The target is an IS200/IS605 family transposase from Chloroflexota, or possibly one domain of it: MPFWRNYYHIVWATKNREPFITPTIEPRLFAYIVRKSAELGAYVYAIDGWTEHTHAVAAIPPHVAVSHWVKTIKGASSHDLNQQGLPSHFAWQRGYGVLTLGQR

The starting binder is a nanobody (VHH), numbered sequentially along its chain: EVQLQASGGGFVQPGGSLRLSCAASGATFSNSLMGWFRQAPGKEREFVSAIETGKKEQHYYADSVKGRFTISRDNSKNTVYLQMNSLRAEDTATYYCAWKQRSSSGIIYRYWGQGTQVTVSS

Predicted starting complex, target first:
Amino acid sequence: MPFWRNYYHIVWATKNREPFITPTIEPRLFAYIVRKSAELGAYVYAIDGWTEHTHAVAAIPPHVAVSHWVKTIKGASSHDLNQQGLPSHFAWQRGYGVLTLGQR
Amino acid sequence: EVQLQASGGGFVQPGGSLRLSCAASGATFSNSLMGWFRQAPGKEREFVSAIETGKKEQHYYADSVKGRFTISRDNSKNTVYLQMNSLRAEDTATYYCAWKQRSSSGIIYRYWGQGTQVTVSS
């Protein structure tokens, strides 16, 4: 049983909603995000998306700001993909959407 | 209430061919991403091939199957096919049909069929 109840639905998009997230790269991208998230102490319950966006349901510990989680995930994942050369000029759009999935 | 029925698996010798079918009911091909994943015992499920519909049809293949497998569809039968040629022992796995659909509001629905077994052995 987790001691904290901060569950979030977070959504972010590729730069200009370009369809960079092909089925070929999606498994690498999602696995990378899950691993990177765990390094921050967060737990990803679900991750999915389309070719132009990603959404995750995650438990993020209280000492980690959601904005820090997003910045870290986006920065590291774009760097990883660009190092592999999978799409040319992979980039995320600035910003994100978040909804708390509360114990309200 | 989307249902996916996968078929066409079996036993085949190395170098042989099989054709998998995935028939869908309760779904449409518009704004869909449909295809195949596979999972061998003790391994993680991996992507095999997919077809994306929309303004322009797109085909996707994992590197390990490029040149050997061909994905196609028949809209009149609401069916996706995977033609698997030059089969190898490492293609042995349970093959799962997958269907991902985007609603007009942007909600994504993901559906999985029951697996069909492909065994490549001499």

All structures and binding changes described here are computational predictions, not experimental observations.

The first step, Q101N in the binder's CDR3, leaves predicted binding about the same. Glutamine only grazes target W50, as does the shorter asparagine, so trimming the side chain apparently costs little. The starting design remains the reference, the best design so far.

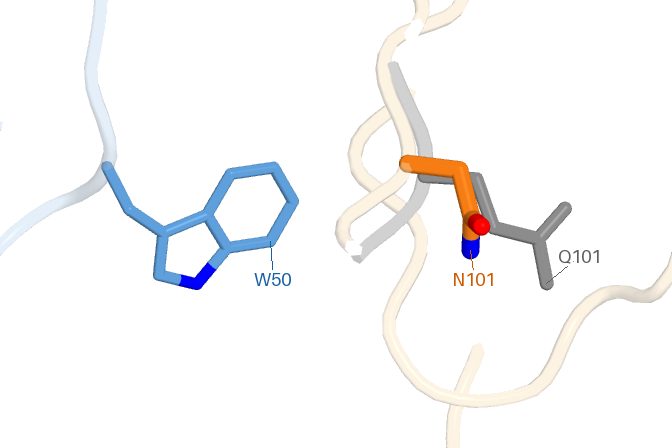
Q101N near target W50, with the old side chain in gray, the new one in orange and the target in blue. Here and below, any dashes link polar atoms that lie close in one sampled model; only those that persist from model to model count as bonds in the text.

R102W, also in CDR3, ranks lower and is discarded. The arginine lies against target W50 and forms a salt bridge with target E52, despite the like charge of target R17 nearby. Tryptophan cannot supply that ion pair, which may explain the decline, although the variant has no reliably modelled placement.

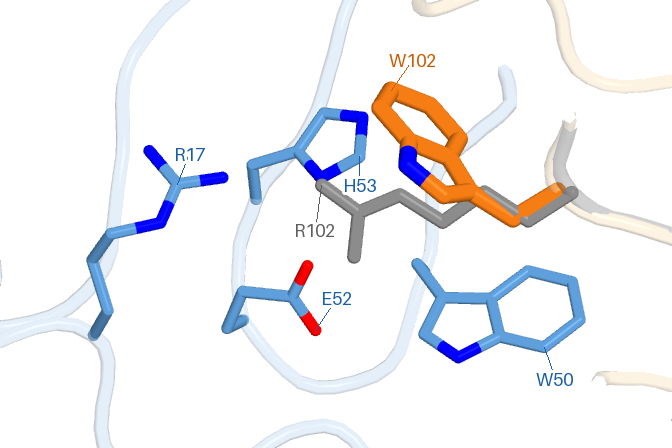
R102W overlaid on the reference pose, with target R17, W50, E52 and H53.

With I108Q in CDR3, predicted affinity increases greatly. Isoleucine rests against target G49 and W50, whereas the glutamine residue makes a backbone hydrogen bond to target H55. Its binder neighbours also gain contacts, I107 with target H9, and Y109 with target A46 and I47. Since the new bond uses backbone, the benefit may come from the whole segment settling better against the target's strands. This design becomes the reference.

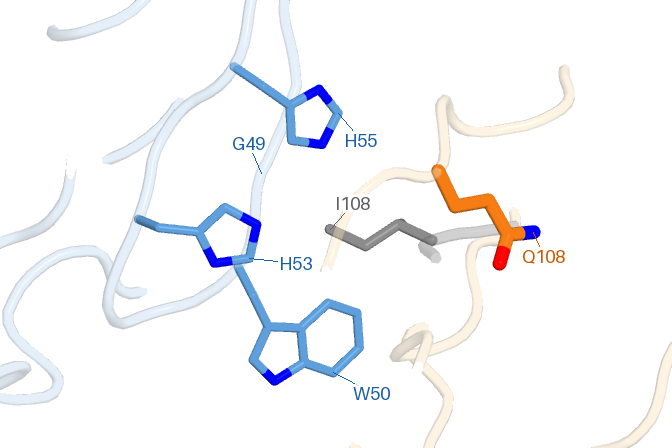
I108Q among target G49, W50, H53 and H55.

L33I in CDR1 is predicted to impair binding severely and is dropped. Leucine touches target P23 and W50, while the isoleucine variant cannot be placed with confidence. The two side chains have the same size and similar hydrophobicity, so branching next to the backbone is a plausible cause.

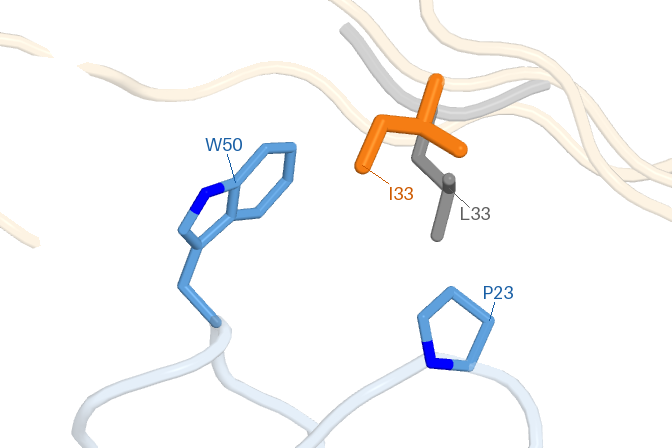
L33I overlaid on the reference pose, beside target P23 and W50.

The modelled interface improves with E52I/S103T. In CDR2, the binder's E52 only brushes target W50, but isoleucine reaches target P23, whose nonpolar ring suits a hydrocarbon neighbour. Position 103 in CDR3 makes no persistent contact as either residue. Binder A50 and Y60 gain contacts with target P23 and T24 respectively, L33 leaves P23, and Q108 gains a hydrogen bond to the backbone of target G49. I52 is the likelier contributor, but the mutations are not tested separately. Both enter the reference.

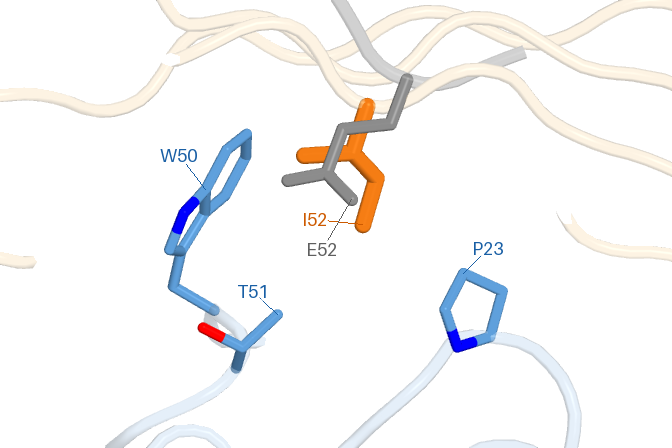
The binder's E52I with target P23, W50 and T51.

A50P in CDR2 ranks far lower and is not kept. The small alanine sits against target P23, and the proline variant yields no dependable binding geometry. Proline restricts the backbone and removes its amide hydrogen, which could distort this part of the nanobody.

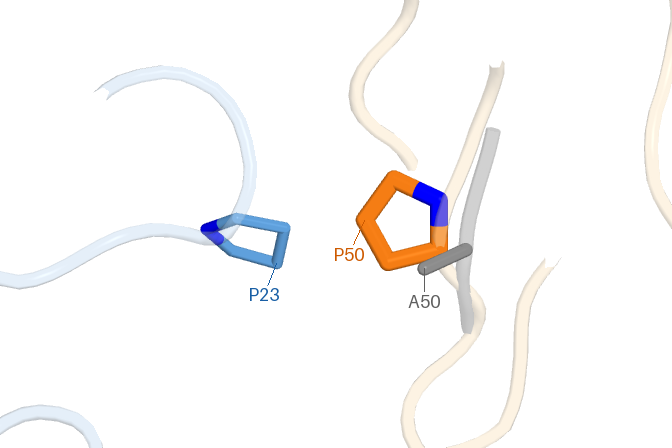
A50P overlaid on the reference pose, next to target P23.

Predicted binding is much weaker after S32T in CDR1. Serine and threonine both just skim target W50, so the local contact does not explain the result. Elsewhere, binder L33 regains target P23, but Y60 loses target T24, I107 loses target H9, and G106 loses its backbone hydrogen bond to target H53. The reference keeps serine.

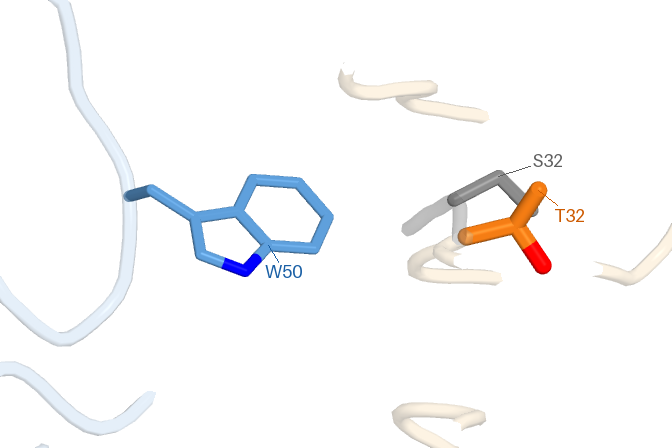
S32T near target W50.

K100F in CDR3 causes a large decrease in predicted affinity and is rejected. Lysine forms salt bridges with target E26 and D48, hydrogen-bonds to the backbone of target G49, and lies along target W50. Phenylalanine could offer nonpolar contact but none of the polar interactions, a probable reason why the variant has no well-defined pose.

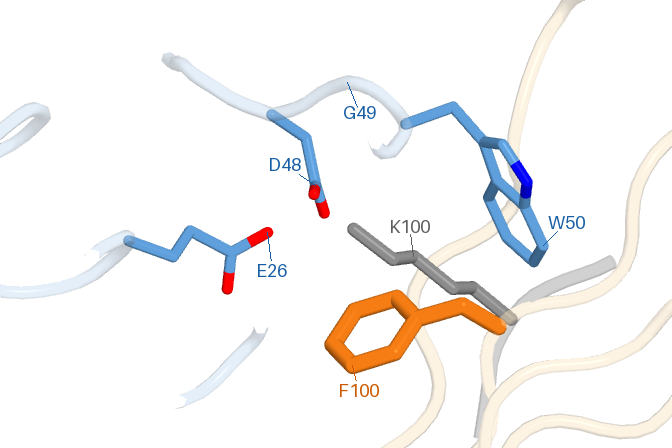
K100F overlaid on the reference pose, with target E26, D48, G49 and W50.

The modelled interface deteriorates sharply with N31W/S105I. Position 31 in CDR1 has only marginal contact with target W50 before and after, and position 105 in CDR3 has no lasting contact in either form. Binder I52 gains target W50, while A50, Y60 and I107 lose target P23, T24 and H55 respectively. The added hydrophobic bulk finds no real partner, but the loss cannot be assigned to either mutation, and neither is retained.

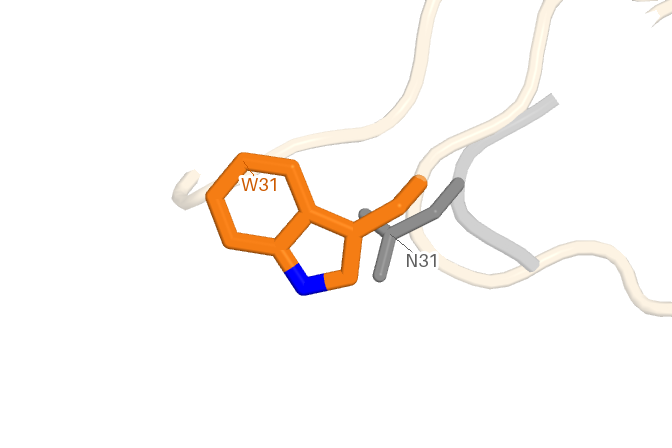
N31W, with no target residue close enough to be drawn.

I52F/Y109R ranks far below the reference and is set aside. Binder I52 touches target P23, while Y109 in CDR3 spreads over target A46, I47, D48 and H55 and hydrogen-bonds to target H9 and H55. The variant's placement is too uncertain to assign new contacts. Phenylalanine might crowd P23, or arginine might poorly replace a flat aromatic ring; the pair does not distinguish these possibilities.

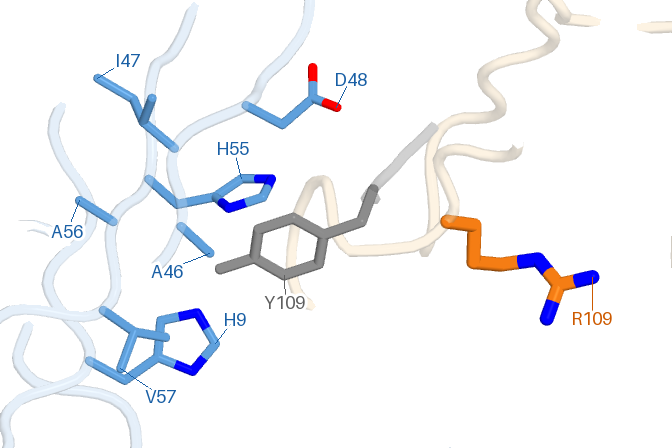
Y109R overlaid on the reference pose, with target H9, A46, I47, D48 and H55 among its surroundings.

S32M is predicted to impair binding greatly, so serine stays. Methionine is longer but still makes only glancing contact with target W50. Binder Y60 loses target T24, Q108 loses W50, and the backbone bond from G106 to target H53 disappears. As with threonine, the effect seems indirect, perhaps passed on through the shape of CDR1.

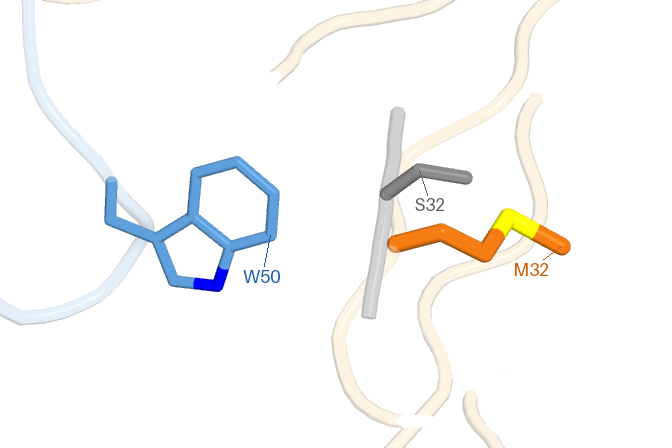
S32M near target W50.

With S105R/R110I in CDR3, predicted binding is far weaker. Position 105 still finds no stable partner. R110 forms salt bridges with target E26 and D48 and a backbone hydrogen bond to D48, all of which isoleucine lacks. The binder shifts: I52 gains target W50 and T51 and I107 gains target A46, but A50 and Y60 lose target P23 and T24, and K100 loses its salt bridge to E26. Removing a positive charge from this acidic patch is the likely cause, though S105R may contribute. Both mutations are dropped.

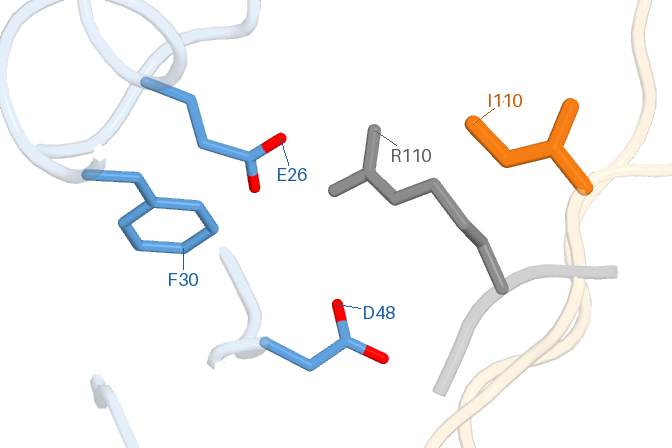
R110I with target E26, F30 and D48.

Predicted affinity increases with L33Q. Glutamine keeps leucine's contact with target W50, while binder Y109 loses its hydrogen bonds to target H9 and H55 and its contact with target I47. These changes do not explain the gain. Like leucine, and unlike isoleucine, glutamine is unbranched next to the backbone, so shape may matter more here than hydrophobicity. Q33 joins the reference.

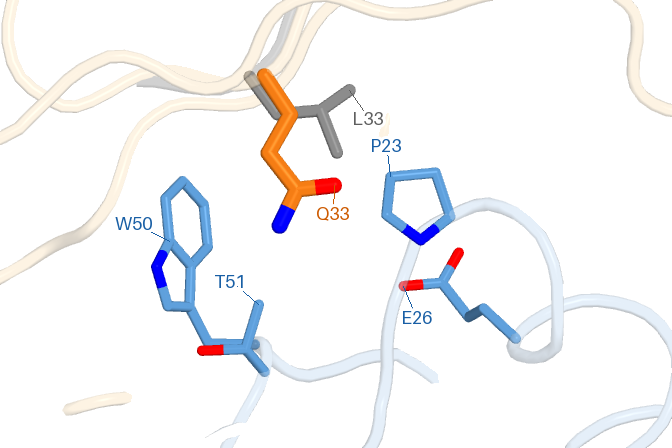
L33Q among target P23, E26, W50 and T51.

S32T, now made beside Q33, ranks about level with the reference and is not adopted. Contact with target W50 stays marginal, and this time no contacts are lost elsewhere. The earlier penalty therefore appears to depend on context, with threonine tolerated when the binder's next residue is glutamine rather than leucine.

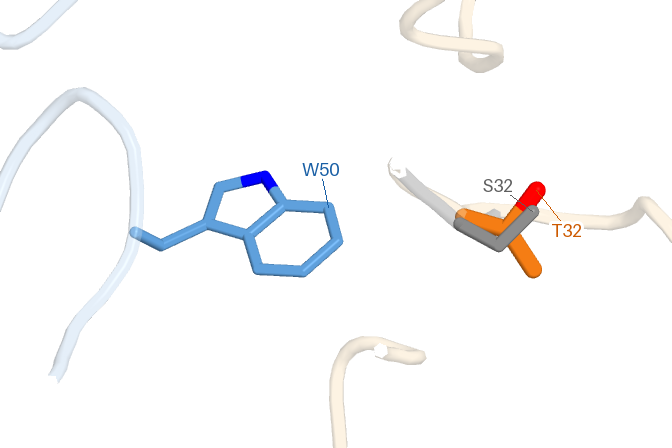
S32T in the Q33 background, near target W50.

G106D in CDR3 leaves predicted affinity essentially unchanged. Aspartate preserves glycine's backbone hydrogen bond to target H53, adds contact with that histidine and forms a salt bridge with target R17, but it also approaches the negative charge of target E52. Binder R102 gains H53, while I107 loses target L99. The gains and costs may cancel, and the reference keeps glycine.

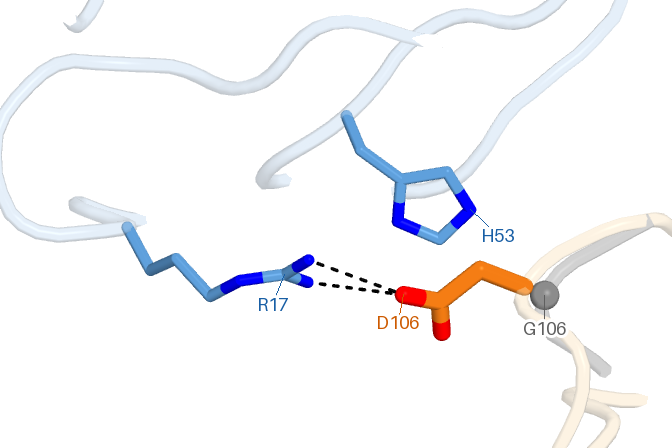
G106D beside target R17 and H53.

The modelled interface deteriorates greatly with Q33L/Q108I, which restores the starting residues at both positions. Position 33 touches target W50 either way. In the reference, Q108 contacts W50 and hydrogen-bonds to target H53, to the backbone of target G49 and, through its own backbone, to target H55. Isoleucine merely rests against G49 and W50. Binder R110 regains a salt bridge with target D48, but G106 loses its bond to H53 and I107 loses H55 and target L99. The result agrees with the separate gains from each glutamine, and both stay.

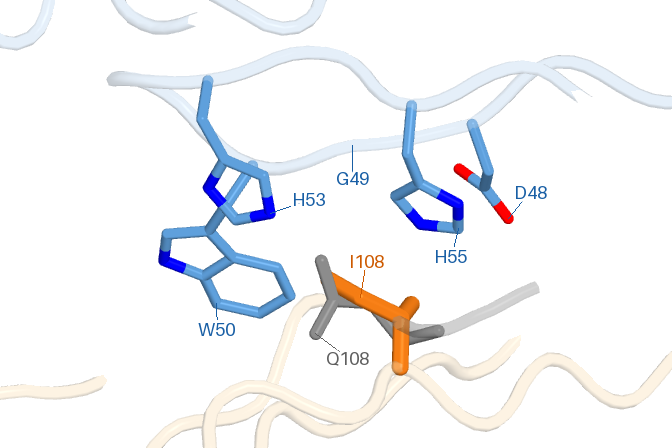
Q108I with target D48, G49, W50, H53 and H55.

The best design overall carries L33Q/E52I/S103T/I108Q, ranks far higher than the start and has a confidently predicted interface: EVQLQASGGGFVQPGGSLRLSCAASGATFSNSQMGWFRQAPGKEREFVSAIITGKKEQHYYADSVKGRFTISRDNSKNTVYLQMNSLRAEDTATYYCAWKQRTSSGIQYRYWGQGTQVTVSS

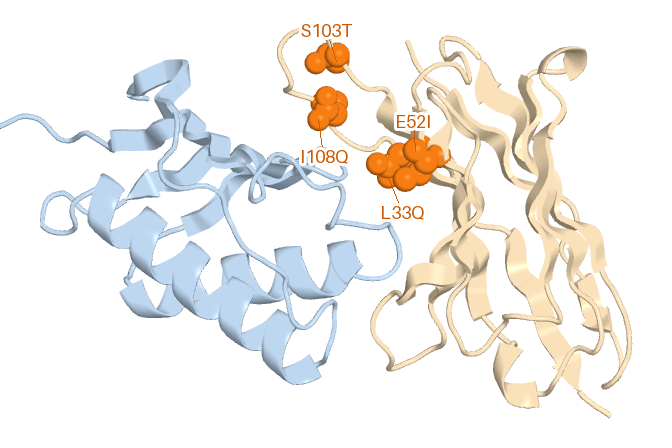
The final complex, with the target in pale blue, the binder in pale orange and the side chains that differ from the start as orange spheres.

The predictions favor a binder whose CDR3 lies along the target's strands and supplies positive charge to its acidic residues. That means lysine at binder position 100 for target E26 and D48, arginine at 102 for target E52, and probably arginine at 110 for E26. They favor glutamine at 108, which hydrogen-bonds around target G49, H53 and H55, flanked by G106 bonding through its backbone and by I107 and Y109 providing nonpolar and aromatic surface.

Against the target's loop from T22 to T24, the preferred designs present nonpolar and aromatic side chains: framework F47 and Y60, a small A50 and, less certainly, I52. Beside target W50, glutamine is favored at binder position 33. The modelled results argue against replacing the basic CDR3 residues with hydrophobic ones, and against isoleucine at 33 or 108 and proline at 50. They give no support to added bulk at 31, 32 or 105, and they suggest that even a residue at the margin of the interface should be judged together with its neighbours.